The target was H/ACA ribonucleoprotein complex subunit 2 from a flatworm (Platyhelminthes), part of the machinery that converts uridine to pseudouridine in RNA.

Target sequence: MSDAENGTLNETEASIVEENPFASLSYEEKLQFACPIAQPMASEKLTKRLSKLMKKAKRNKMLSCGVKDAVKQIIKKKIPGILVIAGDVSPIDTVSHIPVICEENNIPYCYVPSRYDLGANFSSTASSLCVFIKPNEEYEDLFSKCRSAVDALPLPIH

The starting design was a helical minibinder of 75 residues: SMRRIDVVIKTFNYLLRELRAYRIEPRAAAAFEARINAHIRASKARQSEEMSEAEFQRMLREARDILQEMAGAQQ

Predicted complex (target, then binder):
């Protein structure tokens, strides 16, 4: 009955099965766990507005979830939209190519602090690394407002 | 709804999960694991106590600092 067997593995495994470690944290507390290079980062207000937009887009089947599907929409299908990236992705190289693709294709993009909150917009249990929000008549005003806010975010400095 | 100490334990267990996803030199990874587990053990030993807001924020900062060090150690 050694240290590794008793205190670490069993308790660690039980704690790991909990889904969202940040559920009780404020926006500012969640930011502490985001990668420093996850810029531009949406403000708390913009994050909430984007959450509302994603829920409407999901209902209208205009939400693409995940890196591969989002990239396909942008590059292959040439669909306009807003791309939202989780800022707490590890390793960050999983999503680090996405800003380049967005810039090359004139797609507004930003990060939000938590992949768990990002995923919660369309799934009760799954986290999400990125989400592509497509325009639709059912939420045109909200989409335009979000697009303008994302376009206005400070660009990262070299 | 969750007690502060329980959130702290949950946060350090999240760090263990993230550590397993990082590509870090094995001896450095073992040092991170030991450091995180020390915090989990210390927190569990005092789980019957109330945690102040100041202490809660200190523990979140410690967790953040470990995560940033892990990210900097990736190969």
């Amino acid at each position: 009955m050694s240290d590794a067997e008793n205190g670490t593995l069993n308790e660690t495994e039980a704690s790991i099965v909990e889904e969202n470690p940040f559920a009780s944290l404020s926006y500012e507390e969640k930011l502490q766990f985001a990668c420093p290079i996850a810029q531009p980062m949406a403000s708390e207000k913009l994050t909430k507005r984007l959450s509302k937009l994603m829920k409407k887009a999901k209902r209208n089947k205009m939400l693409s979830c995940g890196v591969k599907d989002a990239v396909k929409q942008i590059i292959k299908k040439k669909i306009p939209g807003i791309l939202v990236i989780a800022g707490d992705v590890s390793p960050i190289d999983t999503v680090s190519h996405i800003p380049v693709i967005c810039e090359e294709n004139n797609i507004p993009y930003c990060y939000v602090p938590s992949r768990y909150d990002l995923g919660a917009n369309f799934s009760s249990t799954a986290s999400s690394l990125c989400v592509f929000i497509k325009p639709n008549e059912e939420y045109e005003d909200l989409f335009s407002k979000c697009r303008s806010a994302v376009d206005a975010l400070p660009l990262p400095i070299h | 709804s969750m007690r502060r100490i329980d959130v702290v334990i949950k946060t350090f267990n999240y760090l263990l999960r993230e550590l397993r996803a990082y590509r870090i030199e094995p001896r450095a990874a073992a040092a991170f694991e030991a450091r995180i587990n020390a915090h989990i053990r210390a927190s569990k030993a005092r789980q019957s106590e109330e945690m102040s807001e100041a202490e809660f924020q200190r523990m979140l900062r410690e967790a953040r600092d470990i995560l940033q060090e892990m990210a900097g150690a990736q190969q």

The site on the target combined hydrophobic side chains (Pro21, Phe22, Leu25 and Phe33) with more polar ones (Glu29, Gln32, Ser90, Arg115 and Tyr116), spread over helices and loops. The binder faced it mainly with its first and third helices.

The consequences of every mutation were judged from the computed quality of a predicted interface, so neither structures nor outcomes were measured. Each mutant was made from, and compared with, the best design up to that point, called the incumbent.

## Mutant 1: L16V

L16V, in the binder's first helix, was predicted to be strongly deleterious. Leu16 had made no stable contact with the target, yet with valine the binder could not be placed reliably. Lost contacts did not explain this; the shorter, β-branched side chain may have supported the binder's own fold less well.

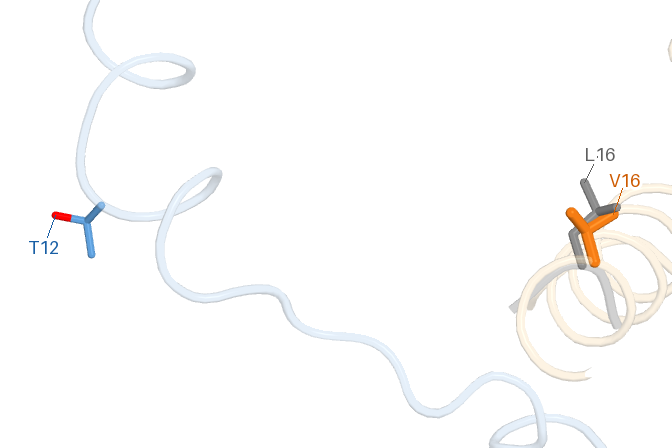
L16V is shown with target Thr12, with the old side chain in gray, the new one in orange and the target in blue. These views use one predicted model apiece and draw its polar contacts as dashes; some don't hold up in repeat predictions, and the text doesn't count them.

## Mutant 2: A71R

With A71R, near the end of the third helix, the modelled interface improved, and this mutant became the incumbent. Alanine had made no lasting contact, whereas arginine hydrogen-bonded to the backbone of target Phe33 and lay against Cys35 and Ser90. Its length probably brought a hydrogen-bond donor within reach of that backbone. Elsewhere, binder Gln74 replaced Tyr22 as a hydrogen-bond partner of target Ser90, and binder Leu60 lost contact with target Phe33.

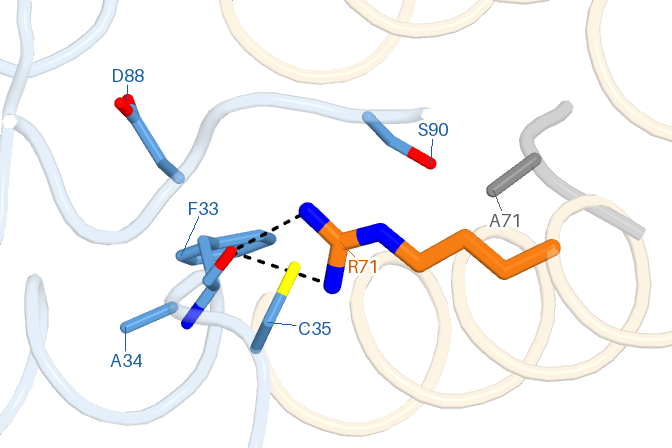
A71R is shown with target Phe33, Ala34, Cys35, Asp88 and Ser90.

## Mutant 3: Y14R

Y14R was predicted to weaken binding greatly. From the first helix, the tyrosine had rested against target Pro21, Phe22 and Tyr116; with arginine, no dependable binding mode emerged. A flexible, charged side chain was probably a poor substitute for an aromatic ring among these cyclic side chains.

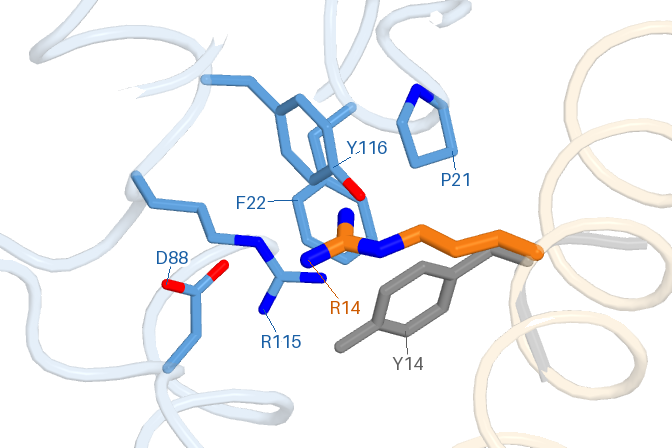
Y14R is overlaid on the incumbent's pose, with target Pro21, Phe22, Asp88, Arg115 and Tyr116.

## Mutant 4: R71N

The modelled interface deteriorated sharply with R71N. Asparagine only grazed target Ser90, giving up arginine's hydrogen bond to the Phe33 backbone and its packing against Cys35. The hydrogen bond to target Ser90 passed from binder Gln74 back to Tyr22. Although polar, asparagine appeared too short to span the gap.

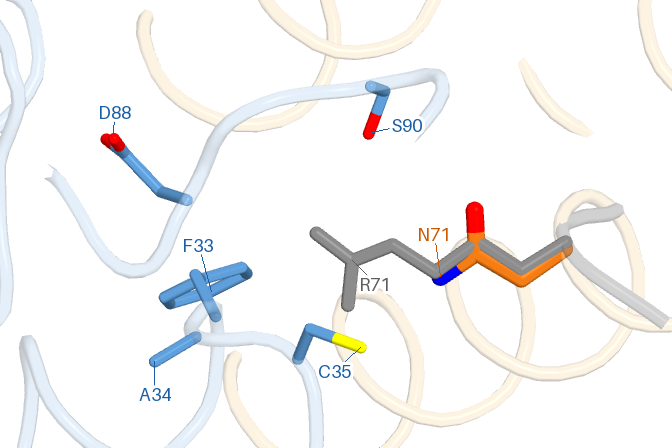
R71N is shown beside target Phe33, Ala34, Cys35, Asp88 and Ser90.

## Mutant 5: R64L

R64L, in the third helix, was predicted to impair binding severely. Arg64 had leaned against target Gln32, and the leucine mutant had no convincing placement on the target. Leucine suits helices, so the likelier problem was a shorter, wholly nonpolar side chain beside a polar neighbour.

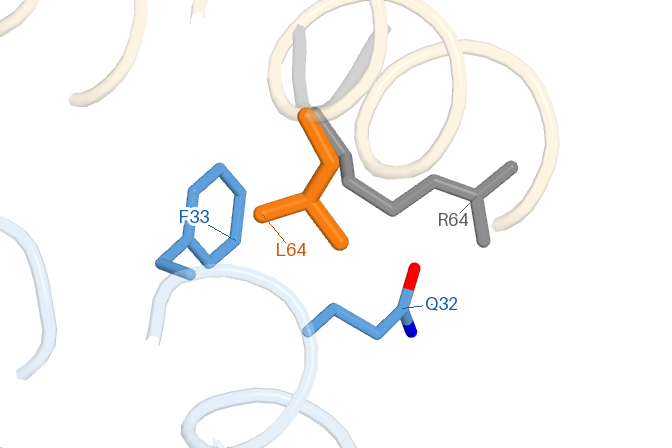
R64L is superimposed on the incumbent's pose, with target Gln32 and Phe33.

## Mutant 6: Y14G

Y14G was predicted to be highly deleterious. Glycine removed the ring that had covered target Pro21, Phe22 and Tyr116, and the binder's position became uncertain. Glycine may also have loosened the helix, but the similar result with helix-friendly arginine pointed to the missing ring as a shared cause.

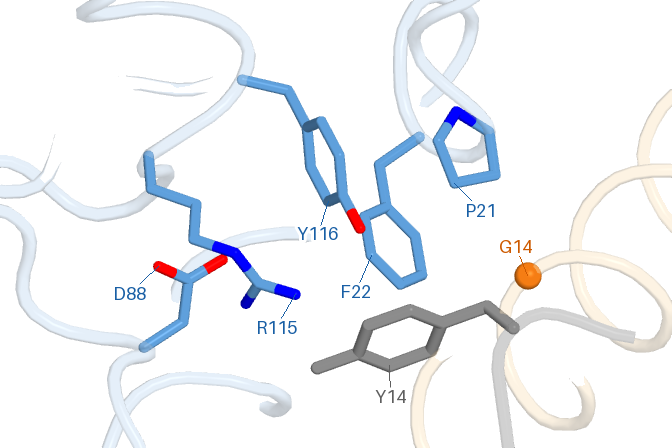
Y14G is shown with target Pro21, Phe22, Asp88, Arg115 and Tyr116.

## Mutant 7: K10R

K10R, in the first helix, was predicted to weaken binding. In the incumbent, lysine packed against target Glu19 and Pro21 and formed a salt bridge with Glu19. Arginine stayed against Pro21 and hydrogen-bonded to its backbone and to target Ser24, but lost Glu19. The new bonds apparently did not repay the loss of the salt bridge.

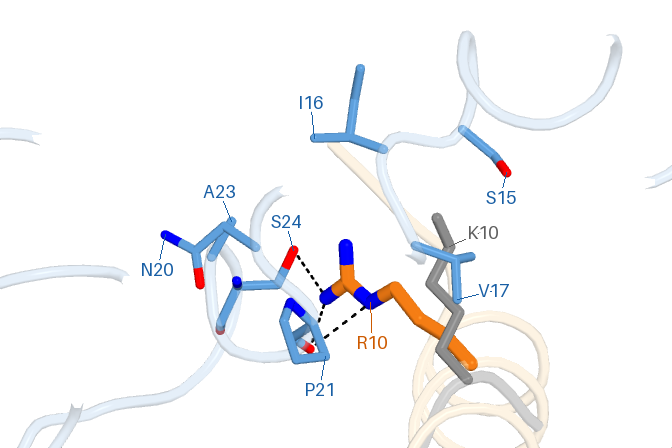
K10R is shown among target residues including Asn20, Pro21, Ala23 and Ser24.

## Mutant 8: R71I

With R71I, the modelled interface deteriorated markedly. Isoleucine kept none of arginine's contacts with target Phe33, Cys35 and Ser90, and binder Gln74 lost its hydrogen bond to that serine. Binder Leu60 regained target Phe33, which did not compensate. Isoleucine seemed to lack both the reach and the donor group this position needed.

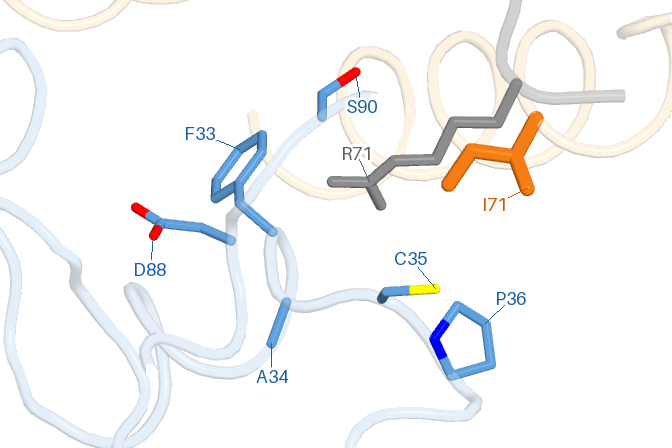
R71I is shown with target Phe33, Ala34, Cys35, Pro36, Asp88 and Ser90.

## Mutant 9: R71F

R71F was predicted to impair binding greatly. The ring settled against target Cys35, Pro36 and Ile37 but could not reproduce the hydrogen bond to the Phe33 backbone. The binder shifted, its Glu18 bonding to target Ser90 in place of Gln74 and its Leu60 meeting target Phe33. Hydrophobic packing here was apparently no substitute for arginine's polar attachment.

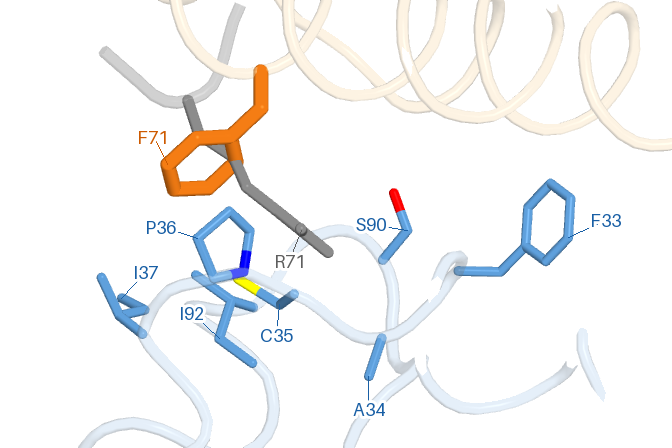
R71F is shown with target residues including Phe33, Cys35, Pro36, Ile37 and Ser90.

## Mutant 10: R71Q

R71Q was predicted to be deleterious. Glutamine held none of arginine's target contacts, although binder Tyr22 regained its hydrogen bond to target Ser90. The penalty was smaller than with asparagine, isoleucine or phenylalanine, perhaps because binder Gln74 kept its own bond to that serine. Even this fairly long donor seemed unable to reach the target backbone.

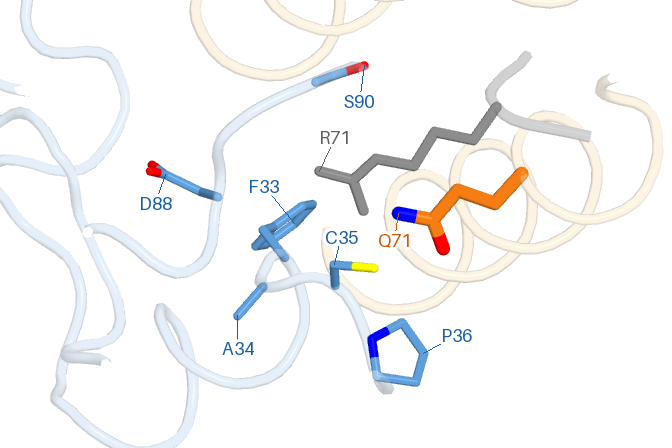
R71Q is shown beside target Phe33, Ala34, Cys35, Pro36, Asp88 and Ser90.

## Mutant 11: V7I

V7I, early in the first helix, was predicted to be neutral and was not carried forward. Valine had only brushed target Ser24 and Leu25, while isoleucine packed against Ser24. An extra methylene beside a small polar residue probably buried too little hydrophobic surface to matter.

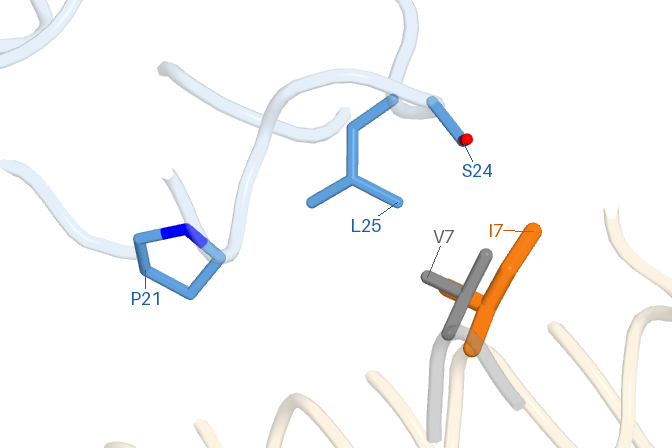
V7I is shown with target Pro21, Ser24 and Leu25.

## Mutant 12: L60I

L60I, in the third helix, was predicted to weaken binding substantially. Leucine had fitted against target Leu25 and Glu29; isoleucine left both for Phe33, while binder Val7 gained contact with target Ser24. As the two side chains are isomers, the result suggested that shape mattered, with branching near the backbone suiting this spot poorly.

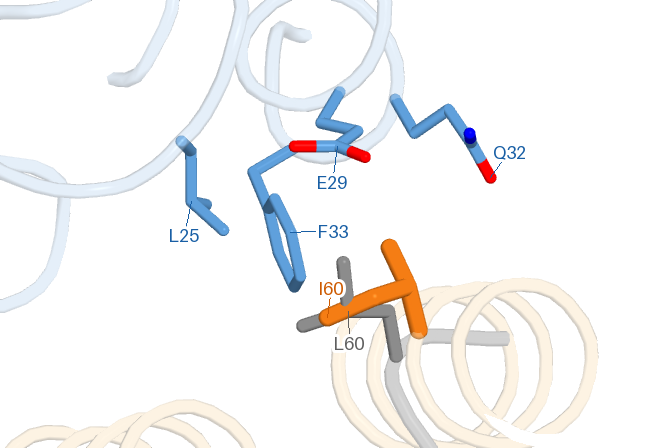
L60I is shown with target Leu25, Glu29, Gln32 and Phe33.

## Mutant 13: S43L

S43L, in the second helix, was predicted to be beneficial and joined A71R in the incumbent. Neither serine nor leucine engaged the target consistently, so the contacts offered no explanation. Leucine favors helices more than serine does and may have steadied the binder's fold.

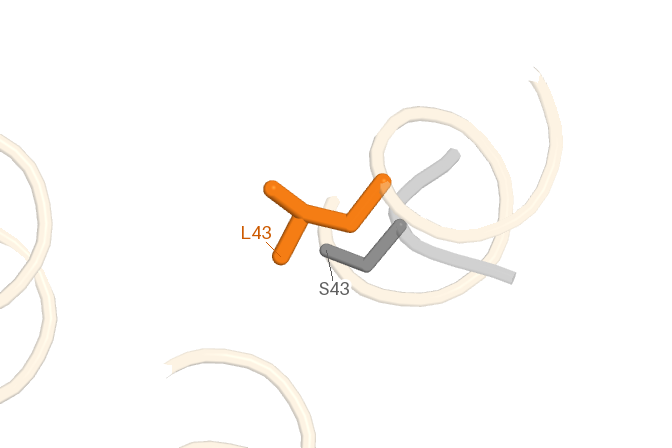
S43L is shown with no target residue near enough to be drawn.

## Mutant 14: Q57K

The modelled interface deteriorated severely with Q57K, in the third helix. Glutamine had hydrogen-bonded to target Glu29, whereas lysine found no stable partner despite its complementary charge. The binder moved, parting its Lys10 from target Pro21 and breaking a hydrogen bond that the incumbent's Arg71 made to the backbone of target Asp88. Binder Glu53 also drew away from the like charge of target Glu29, but any relief was outweighed. The glutamine's bond probably helped hold the binder in register.

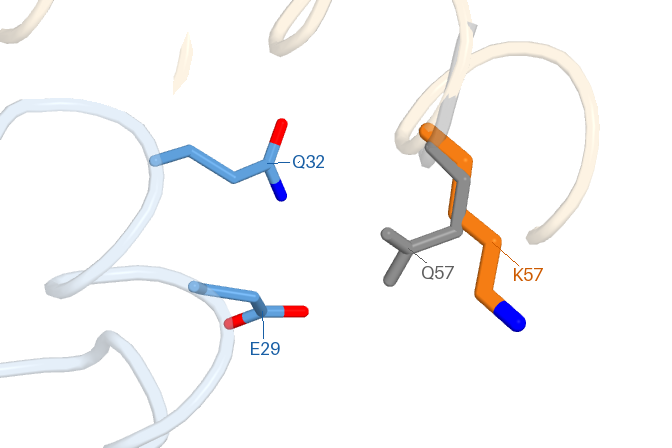
Q57K is shown beside target Glu29 and Gln32.

## Mutant 15: T11I

T11I, in the first helix, was predicted to strengthen binding and was kept alongside A71R and S43L. Threonine had packed against target Phe33; isoleucine preserved that contact and added Leu25. Exchanging a hydroxyl for an ethyl group retained the β-branched shape and probably matched this hydrophobic patch better.

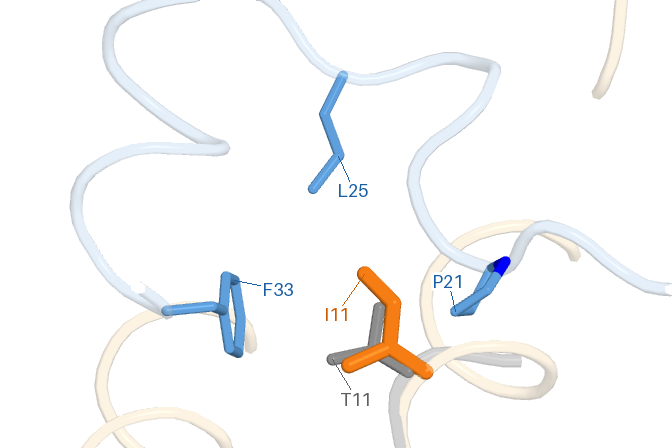
T11I is shown with target Pro21, Leu25 and Phe33.

## Mutant 16: Q68V

Q68V, in the third helix, left the modelled interface about as good as before, and the incumbent stood. Glutamine had made only glancing contact with target Gln32, and valine made none that persisted. The position seemed peripheral enough for that loss to cost little.

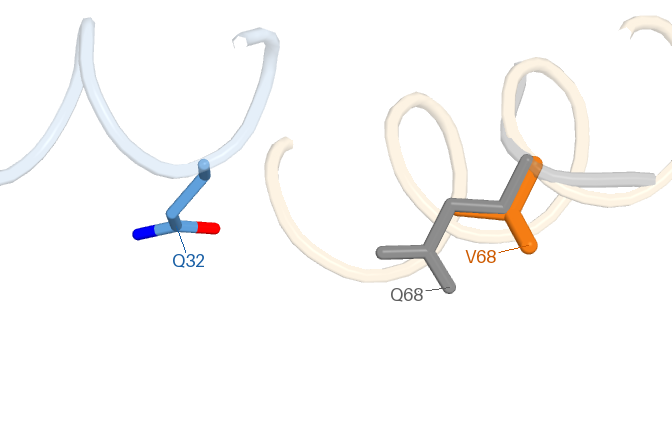
Q68V is shown near target Gln32.

## Mutant 17: L60S

L60S was predicted to be strongly deleterious. In this incumbent, leucine contacted target Leu25, Glu29 and Phe33, whereas serine scarcely reached Phe33. Binder Arg64 came against that ring, and binder Arg71 exchanged its backbone partner Asp88 for Ala34 on the target. Like isoleucine, serine abandoned target Leu25 and Glu29, supporting the inference that leucine's fit there mattered.

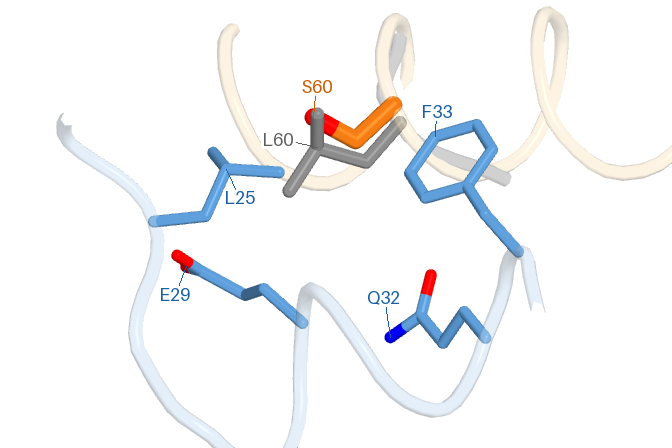
L60S is shown with target Leu25, Glu29, Gln32 and Phe33.

## Mutant 18: R64E

R64E was predicted to impair binding drastically. With glutamate replacing the arginine that had lain against target Gln32, no trustworthy bound arrangement was found. Repulsion from target Glu29 was conceivable, but uncharged leucine had also fared badly, so losing arginine's length or positive charge was the more consistent explanation.

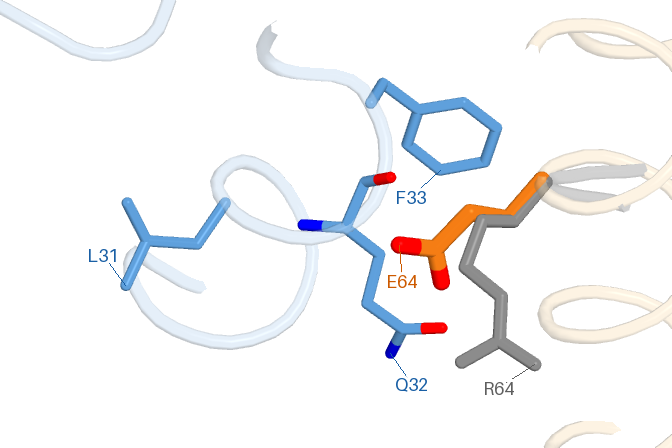
R64E is overlaid on the incumbent's pose, with target Leu31, Gln32 and Phe33.

## Mutant 19: A63H

With A63H, in the third helix, the modelled interface deteriorated greatly. Alanine's methyl group had sat directly against target Phe33, and the histidine mutant could not be positioned with confidence. There was probably too little room for an imidazole ring.

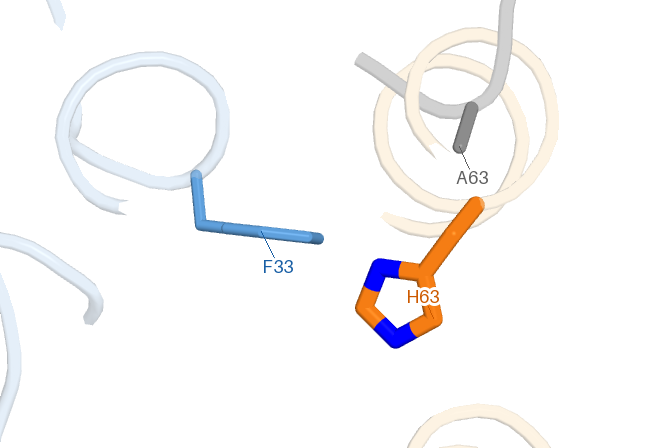
A63H is shown beside target Phe33.

## The final design

The best design overall carried T11I, S43L and A71R. It was predicted to bind far better than the starting design, and its interface was modelled with confidence.

Final sequence: SMRRIDVVIKIFNYLLRELRAYRIEPRAAAAFEARINAHIRALKARQSEEMSEAEFQRMLREARDILQEMRGAQQ

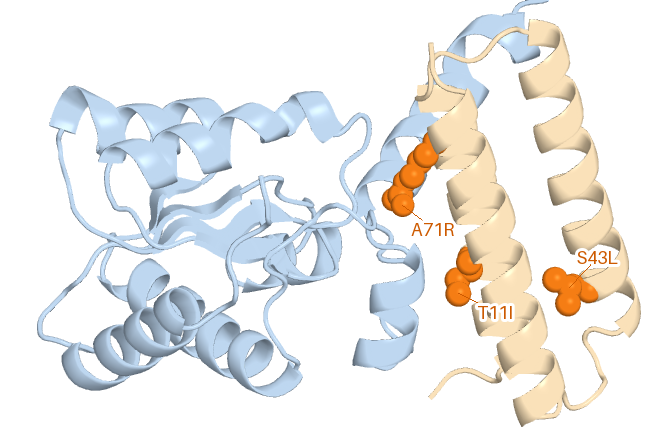
The final complex is shown with the target in pale blue, the binder in pale orange and the side chains that differ from the start as orange spheres.

## What the target wanted from a binder

The predictions favored a closely fitted hydrophobic surface around target Leu25 and Phe33: isoleucine at binder position 11, leucine at 60 and a small alanine at 63, accompanied by the untested Leu67. They also favored tyrosine at binder position 14, its ring against target Pro21, Phe22 and Tyr116. Away from the interface, leucine was preferred at binder positions 16 and 43, possibly for the fold's sake.

Around that core, the predictions favored polar side chains of particular reach. Binder Arg71 bonded to the backbone of target Phe33 and Asp88, and no alternative tried matched it. Binder Lys10 paired with target Glu19, binder Gln57 with target Glu29, and binder Arg64 lay against target Gln32. The salt bridge from binder Glu18 to target Arg115 remained untested, as did the like-charge pairing of binder Glu53 with target Glu29.

The changes to avoid in the binder, on these predictions, were removing the ring at 14, adding bulk at 63, using a small or β-branched residue at 60, and replacing the arginine at 64 or 71. Chemical resemblance, as in K10R and L60I, and complementary charge, as in Q57K, were not enough when the new side chain lost an existing partner on the target.